# Shaping a minibinder for a Bacteroides DUF4296 protein

The target is a DUF4296 domain-containing protein from Bacteroides, possibly just one domain of it: MACKVKRPDGVIAESQMEELLYDYHLARSMGENLPVSDNYKKALYIQSVFQKYDVTQAEFDSSMVWYTRHTDILAKIYEK

The starting binder is a 65-residue minibinder: MTEREKRRLLREARRRLRAAGASAEATRRFAELIRRVHRAGKSLDMGRFLLEQFVADARRERAAQ

Modelled complex:
């Protein structure tokens, strides 16, 4: 019974990453529609996404590094 | 994103990835990723986010040499 390439510790699981990225892009879109005086809310929206999934900025950053080097998997995430 | 937006994104990507020192293979992998993202009906903002990730990764690899 063979697993696909083993995801390193600290990299977000594919199924969780699918949900997180959907919310992450939604938060980014909401922040870009804000007036300049509300720019601090963009960071709050993104922080709320990280809190929802119980991940840190560092875990997200490490995950993106890994997934950009595993493009087949990353494509599947965005296709769903 | 529209087909026009995809073409513009890919043209920008070839320029920026080459400037960052990305391999031809990495550039081809990005192009394939964007074709799949476009086929799935995803936004230009998602495509631009992904480009920034690939450019940052290429710069990171170059700095590590």

The site is mostly helical. Binder helix 2 lies against target Thr71, Leu74, Ala75, Tyr78 and Glu79, and the loop after it reaches target Lys80. Binder helix 3 runs from target Tyr24, His25 and Arg28, across target Phe60 and Met64, to target Thr68 and Arg69.

All structures and effects on binding here are computed, not measured. Each variant makes two swaps in the parent sequence, meaning the best binder so far, so its outcome belongs to the pair. Swapped residues are always the binder's.

## The contact faces of helices 2 and 3

Does swapping Leu33 to Ala and Phe54 to Trp weaken or strengthen the binder's grip on the target?

Result: It greatly weakens the predicted grip. In the parent, binder Leu33 rests against target Thr71, Leu74 and Ala75, and binder Phe54 against target Thr68. The variant cannot be placed reliably, so its contacts are unknown. Alanine may leave a hollow, and tryptophan may crowd its neighbours.

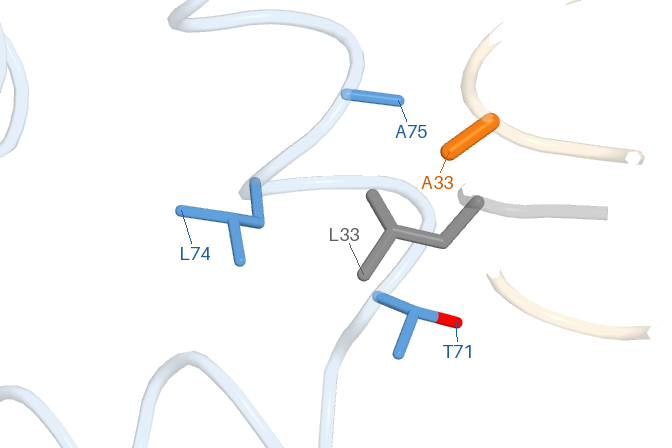
Binder Leu33 to Ala beside target Thr71, Leu74 and Ala75, with the old side chain gray, the new one orange and the target's residues blue. Each close-up shows one of several predicted models, with close polar atoms joined by dashes; the description keeps to bonds found in a majority of the models.

Does the variant with Ala40 to Ile and Phe54 to Ile retain, exceed or fall short of the parent's binding?

Result: It falls far short in the prediction. Binder Ala40 originally sits against target Glu79, and Phe54 against target Thr68, but no dependable arrangement emerges for the variant. Branched isoleucine could be too bulky at the first position or a poor substitute for a flat ring at the second.

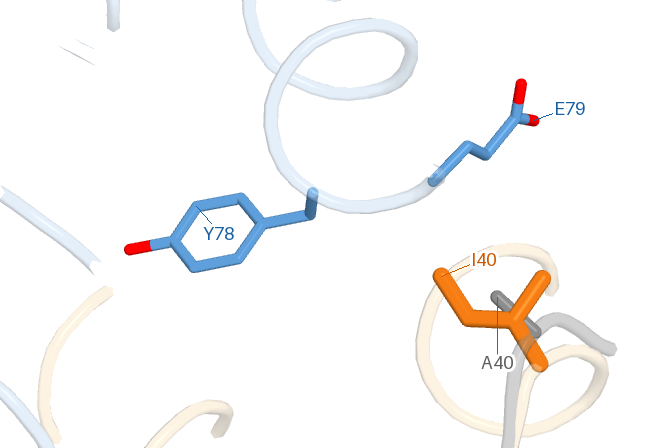
Binder Ala40 to Ile, near target Tyr78 and Glu79.

What happens to affinity when Arg29 to Tyr and Arg36 to Ile are introduced?

Result: Predicted affinity falls. Binder position 29 only grazes the target with either side chain. Ile36 still lies against target Ala75 and Glu79 but cannot form arginine's salt bridge to that glutamate, which suggests that packing alone is not enough here.

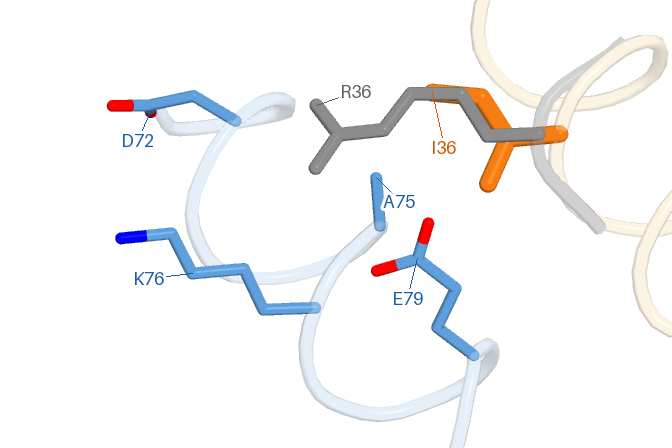
Binder Arg36 to Ile, with target Asp72, Ala75, Lys76 and Glu79.

Should Leu33 to Arg and Arg36 to Lys go into an affinity-maturation round?

Result: No; they are predicted to undermine binding severely. The variant has no trustworthy position on the target. Arginine would bring a charge to where leucine meets the nonpolar target residues Leu74 and Ala75, while the shorter lysine may reach target Glu79 less well.

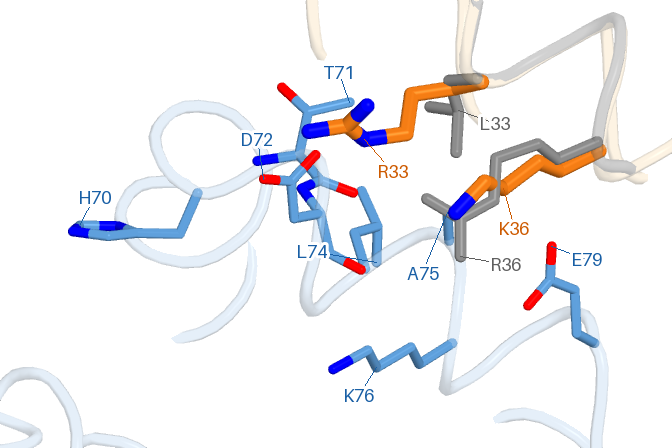
Binder Leu33 to Arg and Arg36 to Lys, overlaid on the parent's pose near target Thr71, Leu74, Ala75 and Glu79.

Is binding better after Met46 to Gln and Gln53 to Asn, or not?

Result: Better, yes, as modelled, and this variant becomes the parent sequence. Binder Gln46 keeps methionine's contact with target His25 but gives up target Tyr78, and Asn53 stays against target Met64. Binder Lys42 also gains a hydrogen bond to the backbone of target Tyr78. A polar amide may suit the histidine's surroundings or let the loop settle differently, though neither swap can be credited alone.

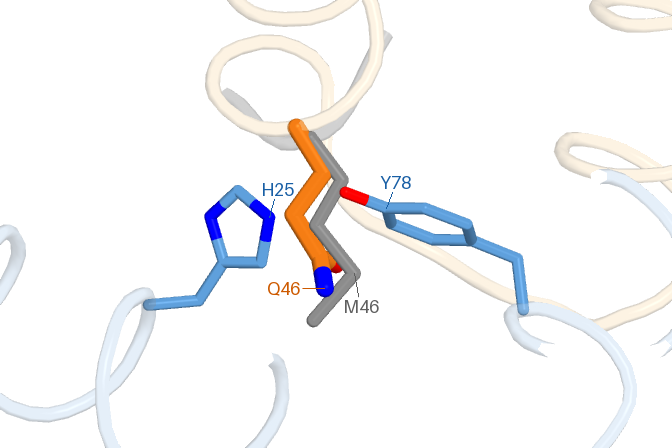
Binder Met46 to Gln, beside target His25 and Tyr78.

If Arg36 to Ala and Asp57 to Gly were the only differences from the parent, would binding remain the same?

Result: No, it would be expected to decrease. Binder Arg36 forms salt bridges with target Asp72 and Glu79 in this parent, and Asp57 forms one with target Arg69. Alanine hardly reaches the target, and glycine makes no lasting contact. The lost charge pairs are a likely cause, and glycine may also loosen helix 3.

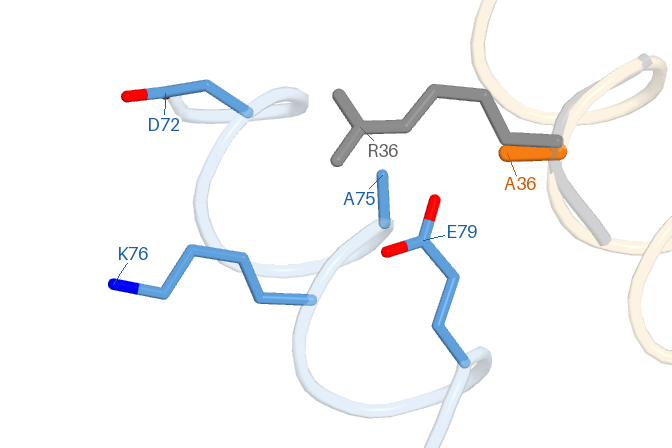
Binder Arg36 to Ala, facing target Asp72, Ala75 and Glu79.

Do Leu33 to Phe and Phe49 to Met weaken or strengthen the grip?

Result: They weaken the computed grip. Binder Phe33 keeps leucine's contacts and adds target Thr71. Binder Phe49, however, spans target Tyr24, His25, Arg28, Phe60 and Met64, of which methionine reaches only His25 and Arg28. Binder Leu50 and Asn53 lose packing too. The broad ring probably fills this patch better than a thin, flexible chain.

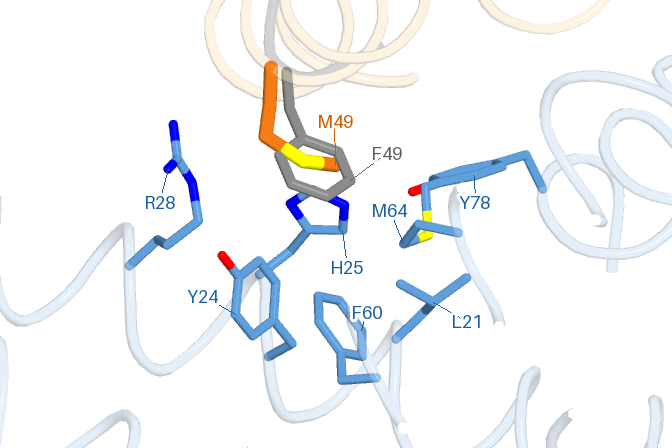
Binder Phe49 to Met, among target Tyr24, His25, Arg28, Phe60 and Met64.

## The loop and the length of helix 3

With Lys42 to Asp and Glu61 to Asp, does the variant retain, exceed or fall short of the parent's binding?

Result: Its predicted binding falls far short. In the parent, binder Lys42 hydrogen-bonds to the backbone of target Tyr78, and Glu61 pairs with target Arg69. The variant's placement is too uncertain to read. Aspartate cannot donate lysine's hydrogen bond, and at position 61 it keeps the charge but shortens the reach; either could contribute.

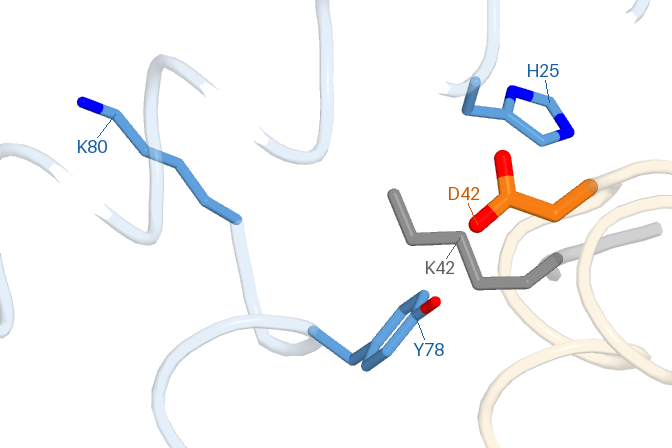
Binder Lys42 to Asp, near target His25, Tyr78 and Lys80.

What happens to affinity with Ala26 to Val and Asp45 to Ser?

Result: Predicted affinity rises, and both swaps join the parent sequence. Binder position 26 has no steady contact before or after. Binder Asp45 pairs with target Arg28 but also sits near the negative target Glu32, whereas serine only brushes both. Relief from that repulsion may outweigh the lost salt bridge, or valine may act within the binder's fold. The gain comes even though binder Lys42 loses its hydrogen bond to target Tyr78.

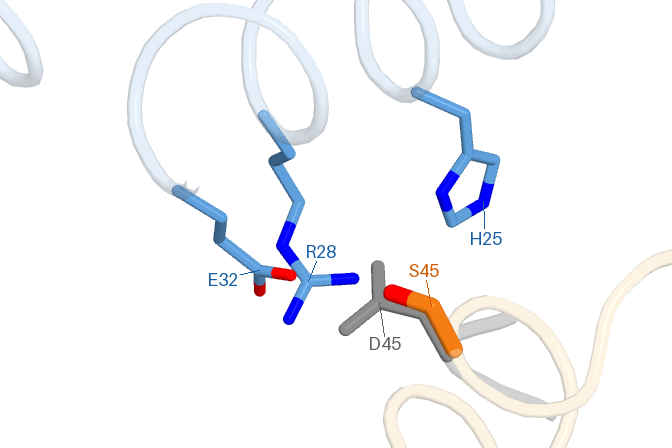
Binder Asp45 to Ser, with target His25, Arg28 and Glu32.

Should Lys42 to Arg and Gln46 to Ile go into the maturation round?

Result: No; they seem to undermine modelled binding. Binder Arg42 hydrogen-bonds to the backbone of target Tyr78 and Lys80, and Ile46 touches target His25 and Tyr78. Yet binder Arg29 and Leu33 lose target Thr71, and binder Leu50 loses target Leu74. The local gains may come at the expense of the fit elsewhere.

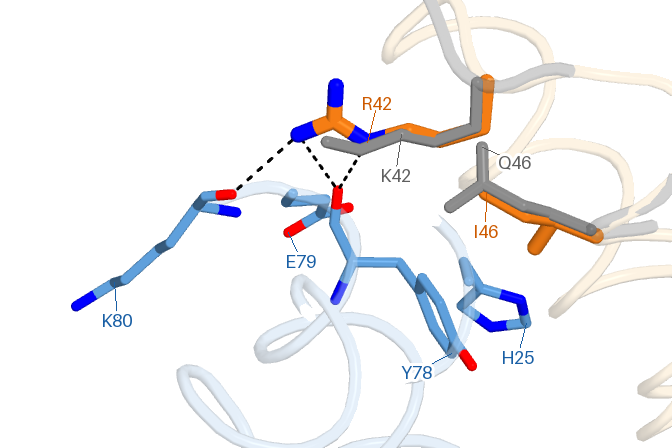
Binder Lys42 to Arg and Gln46 to Ile, beside target His25, Tyr78 and Lys80.

Is binding better after Ser45 to Asp and Gln46 to Met, or not?

Result: No, it is predicted to be worse. These starting residues restore the salt bridge to target Arg28 and the packing against target Tyr78, but also the like charge beside target Glu32. Since binder Val26 stays in place, the drop supports a preference for the neutral, polar pair at 45 and 46, without separating the two.

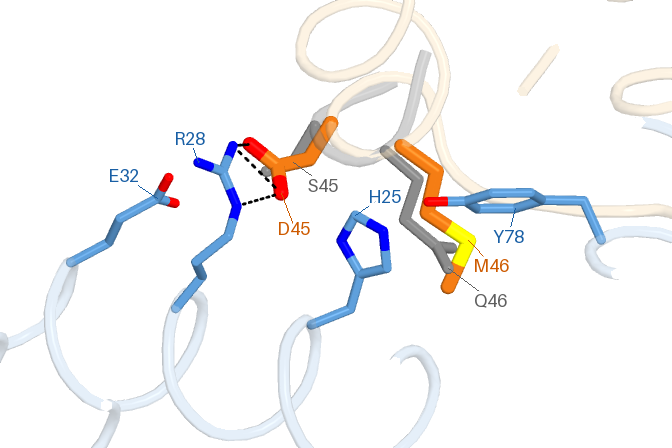
Binder Ser45 to Asp and Gln46 to Met, with target His25, Arg28, Glu32 and Tyr78.

If Asn53 to Leu and Glu61 to Trp were the only differences, would binding remain the same?

Result: No, computed binding would decrease. Binder Leu53 touches target Thr68 as well as Met64, while Trp61 lies against target Arg69 without glutamate's salt bridge. Although some contacts appear elsewhere, binder Leu33, Phe49 and Leu50 lose target Thr71, Phe60 and Leu74, respectively. The bulkier side chains may disturb this central packing.

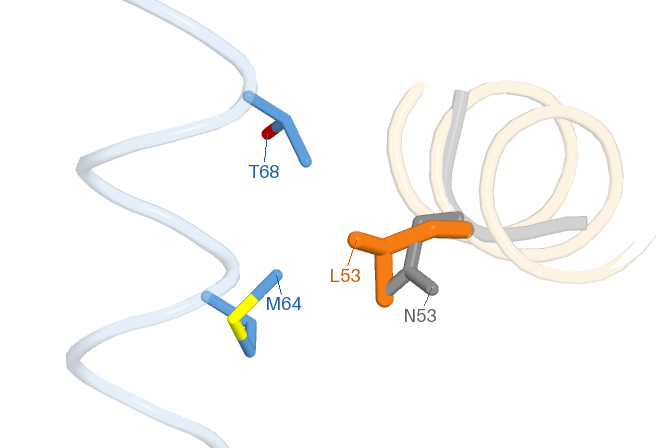
Binder Asn53 to Leu, next to target Met64 and Thr68.

## The centre and edges of the interface

Do Leu33 to Gln and Arg36 to Tyr weaken or strengthen the grip?

Result: They sharply weaken the predicted grip, and no convincing bound arrangement is found. Glutamine would put a polar group against target Leu74 and Ala75, and tyrosine cannot replace the salt bridges to target Asp72 and Glu79. Helix 2 plausibly loses both its nonpolar fit and its charge pairing.

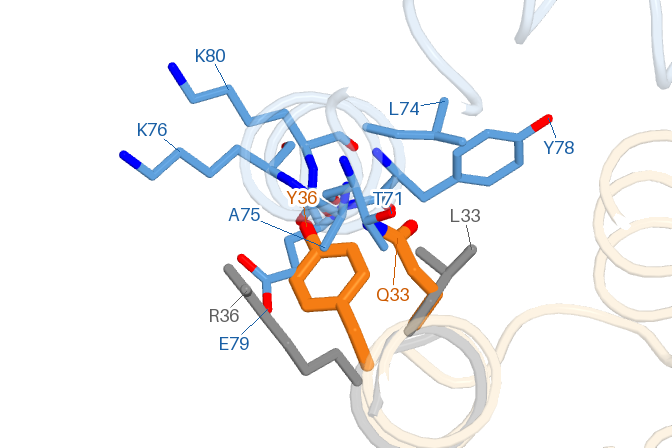
Binder Leu33 to Gln and Arg36 to Tyr, overlaid on the parent's pose near target Thr71, Leu74, Ala75 and Glu79.

Does the variant with Glu3 to Arg and Glu61 to Ile retain, exceed or fall short of the parent's binding?

Result: It exceeds it in the prediction and becomes the parent sequence. Binder position 3, in helix 1, makes no stable target contact either way. Ile61 gives up the salt bridge to target Arg69 and scarcely touches that residue. The contacts do not explain the gain, but they suggest this bridge is dispensable.

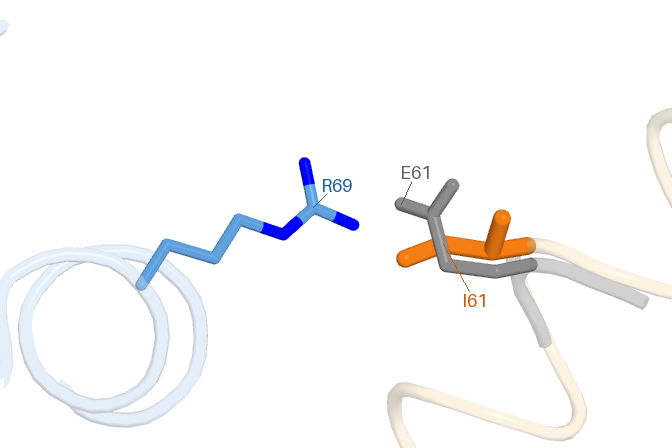
Binder Glu61 to Ile, near target Arg69.

What happens to affinity when Arg36 to Lys and Lys42 to Ile are introduced?

Result: Predicted affinity falls steeply. Despite its positive charge, binder Lys36 bridges to neither target Asp72 nor Glu79, and touches only target Ala75. Binder Ile42 loses the backbone hydrogen bond to target Tyr78 and most of the contact with it. Two neighbouring polar anchors appear to give way together.

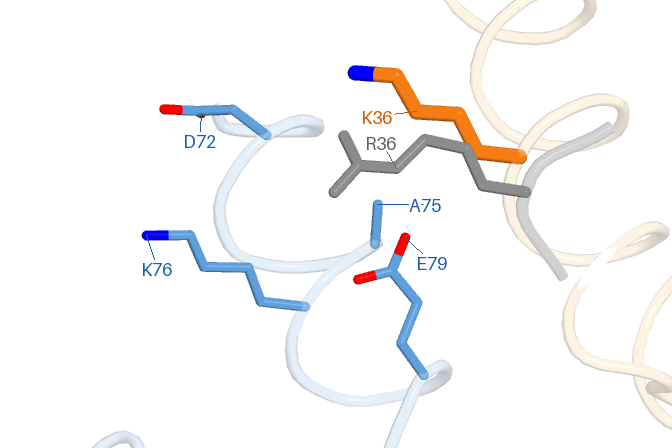
Binder Arg36 to Lys, with target Asp72, Ala75, Lys76 and Glu79.

Should Arg36 to Lys and Lys42 to Arg go into the maturation round?

Result: No; they are expected to undermine binding. Binder Lys36 again lacks the salt bridges, while Arg42 hydrogen-bonds to the backbone of target Tyr78 and Lys80. This variant differs from the previous one only at position 42 and suffers less, so arginine serves better than isoleucine there, probably because it can donate hydrogen bonds.

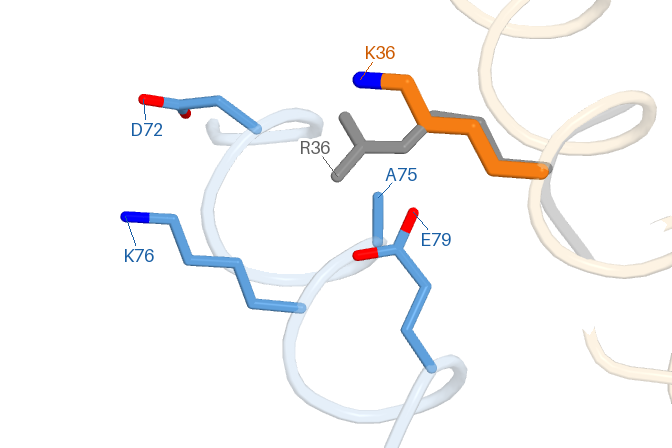
Binder Arg36 to Lys, opposite target Asp72, Ala75 and Glu79.

Is binding better after Gln46 to Tyr and Phe54 to Asp, or not?

Result: No, modelled binding is much worse. The variant cannot be positioned with any certainty. Tyrosine may be too large beside target His25, and aspartate replaces the ring against target Thr68 with a small charged group that would be costly to bury.

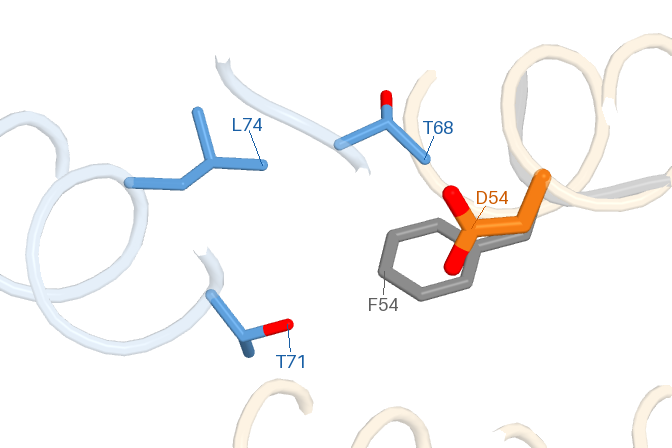
Binder Phe54 to Asp, overlaid on the parent's pose near target Thr68, Thr71 and Leu74.

## The whole interface

The best design carries Glu3 to Arg, Ala26 to Val, Asp45 to Ser, Met46 to Gln, Gln53 to Asn and Glu61 to Ile. Its predicted binding is far better than the start's, and its interface is modelled with confidence.

Its sequence is: MTRREKRRLLREARRRLRAAGASAEVTRRFAELIRRVHRAGKSLSQGRFLLENFVADARRIRAAQ

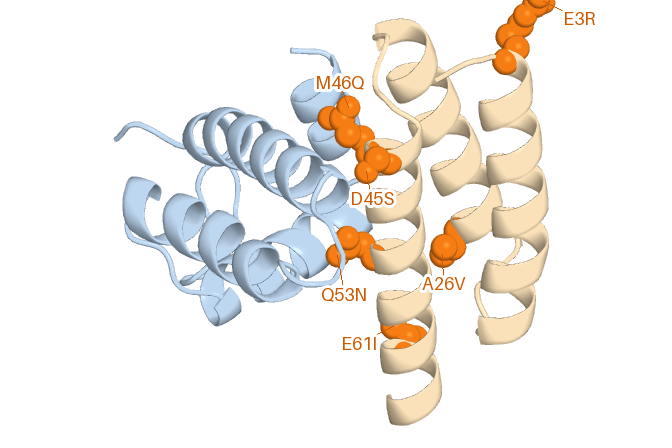
The final complex, with the target pale blue, the binder pale orange and the side chains that differ from the start as orange spheres.

Because the swaps come in pairs, preferences at single positions are mostly inferences. The predictions favor a nonpolar centre: binder Leu33 against target Leu74 and Ala75, Phe49 across the patch from target Tyr24 to Met64, and Phe54 against target Thr68. Binder Val37 and Leu50, never swapped, add packing around target Tyr78.

Around that centre, they favor arginine at binder position 36 for target Asp72 and Glu79, a small residue at 40, and a hydrogen-bond donor such as lysine at 42. Binder Asp57 keeps the salt bridge to target Arg69, while position 61 needs no acid. Neutral, polar side chains are favored at binder positions 45, 46 and 53, where serine ends up hydrogen-bonded to target Glu32, glutamine meets target His25 and asparagine meets target Met64.

The predictions argue against replacing binder Leu33 or either of those phenylalanines, placing an acid beside target Glu32, and treating lysine as a stand-in for binder Arg36. They also disfavor added bulk that wins local contacts while loosening the central packing.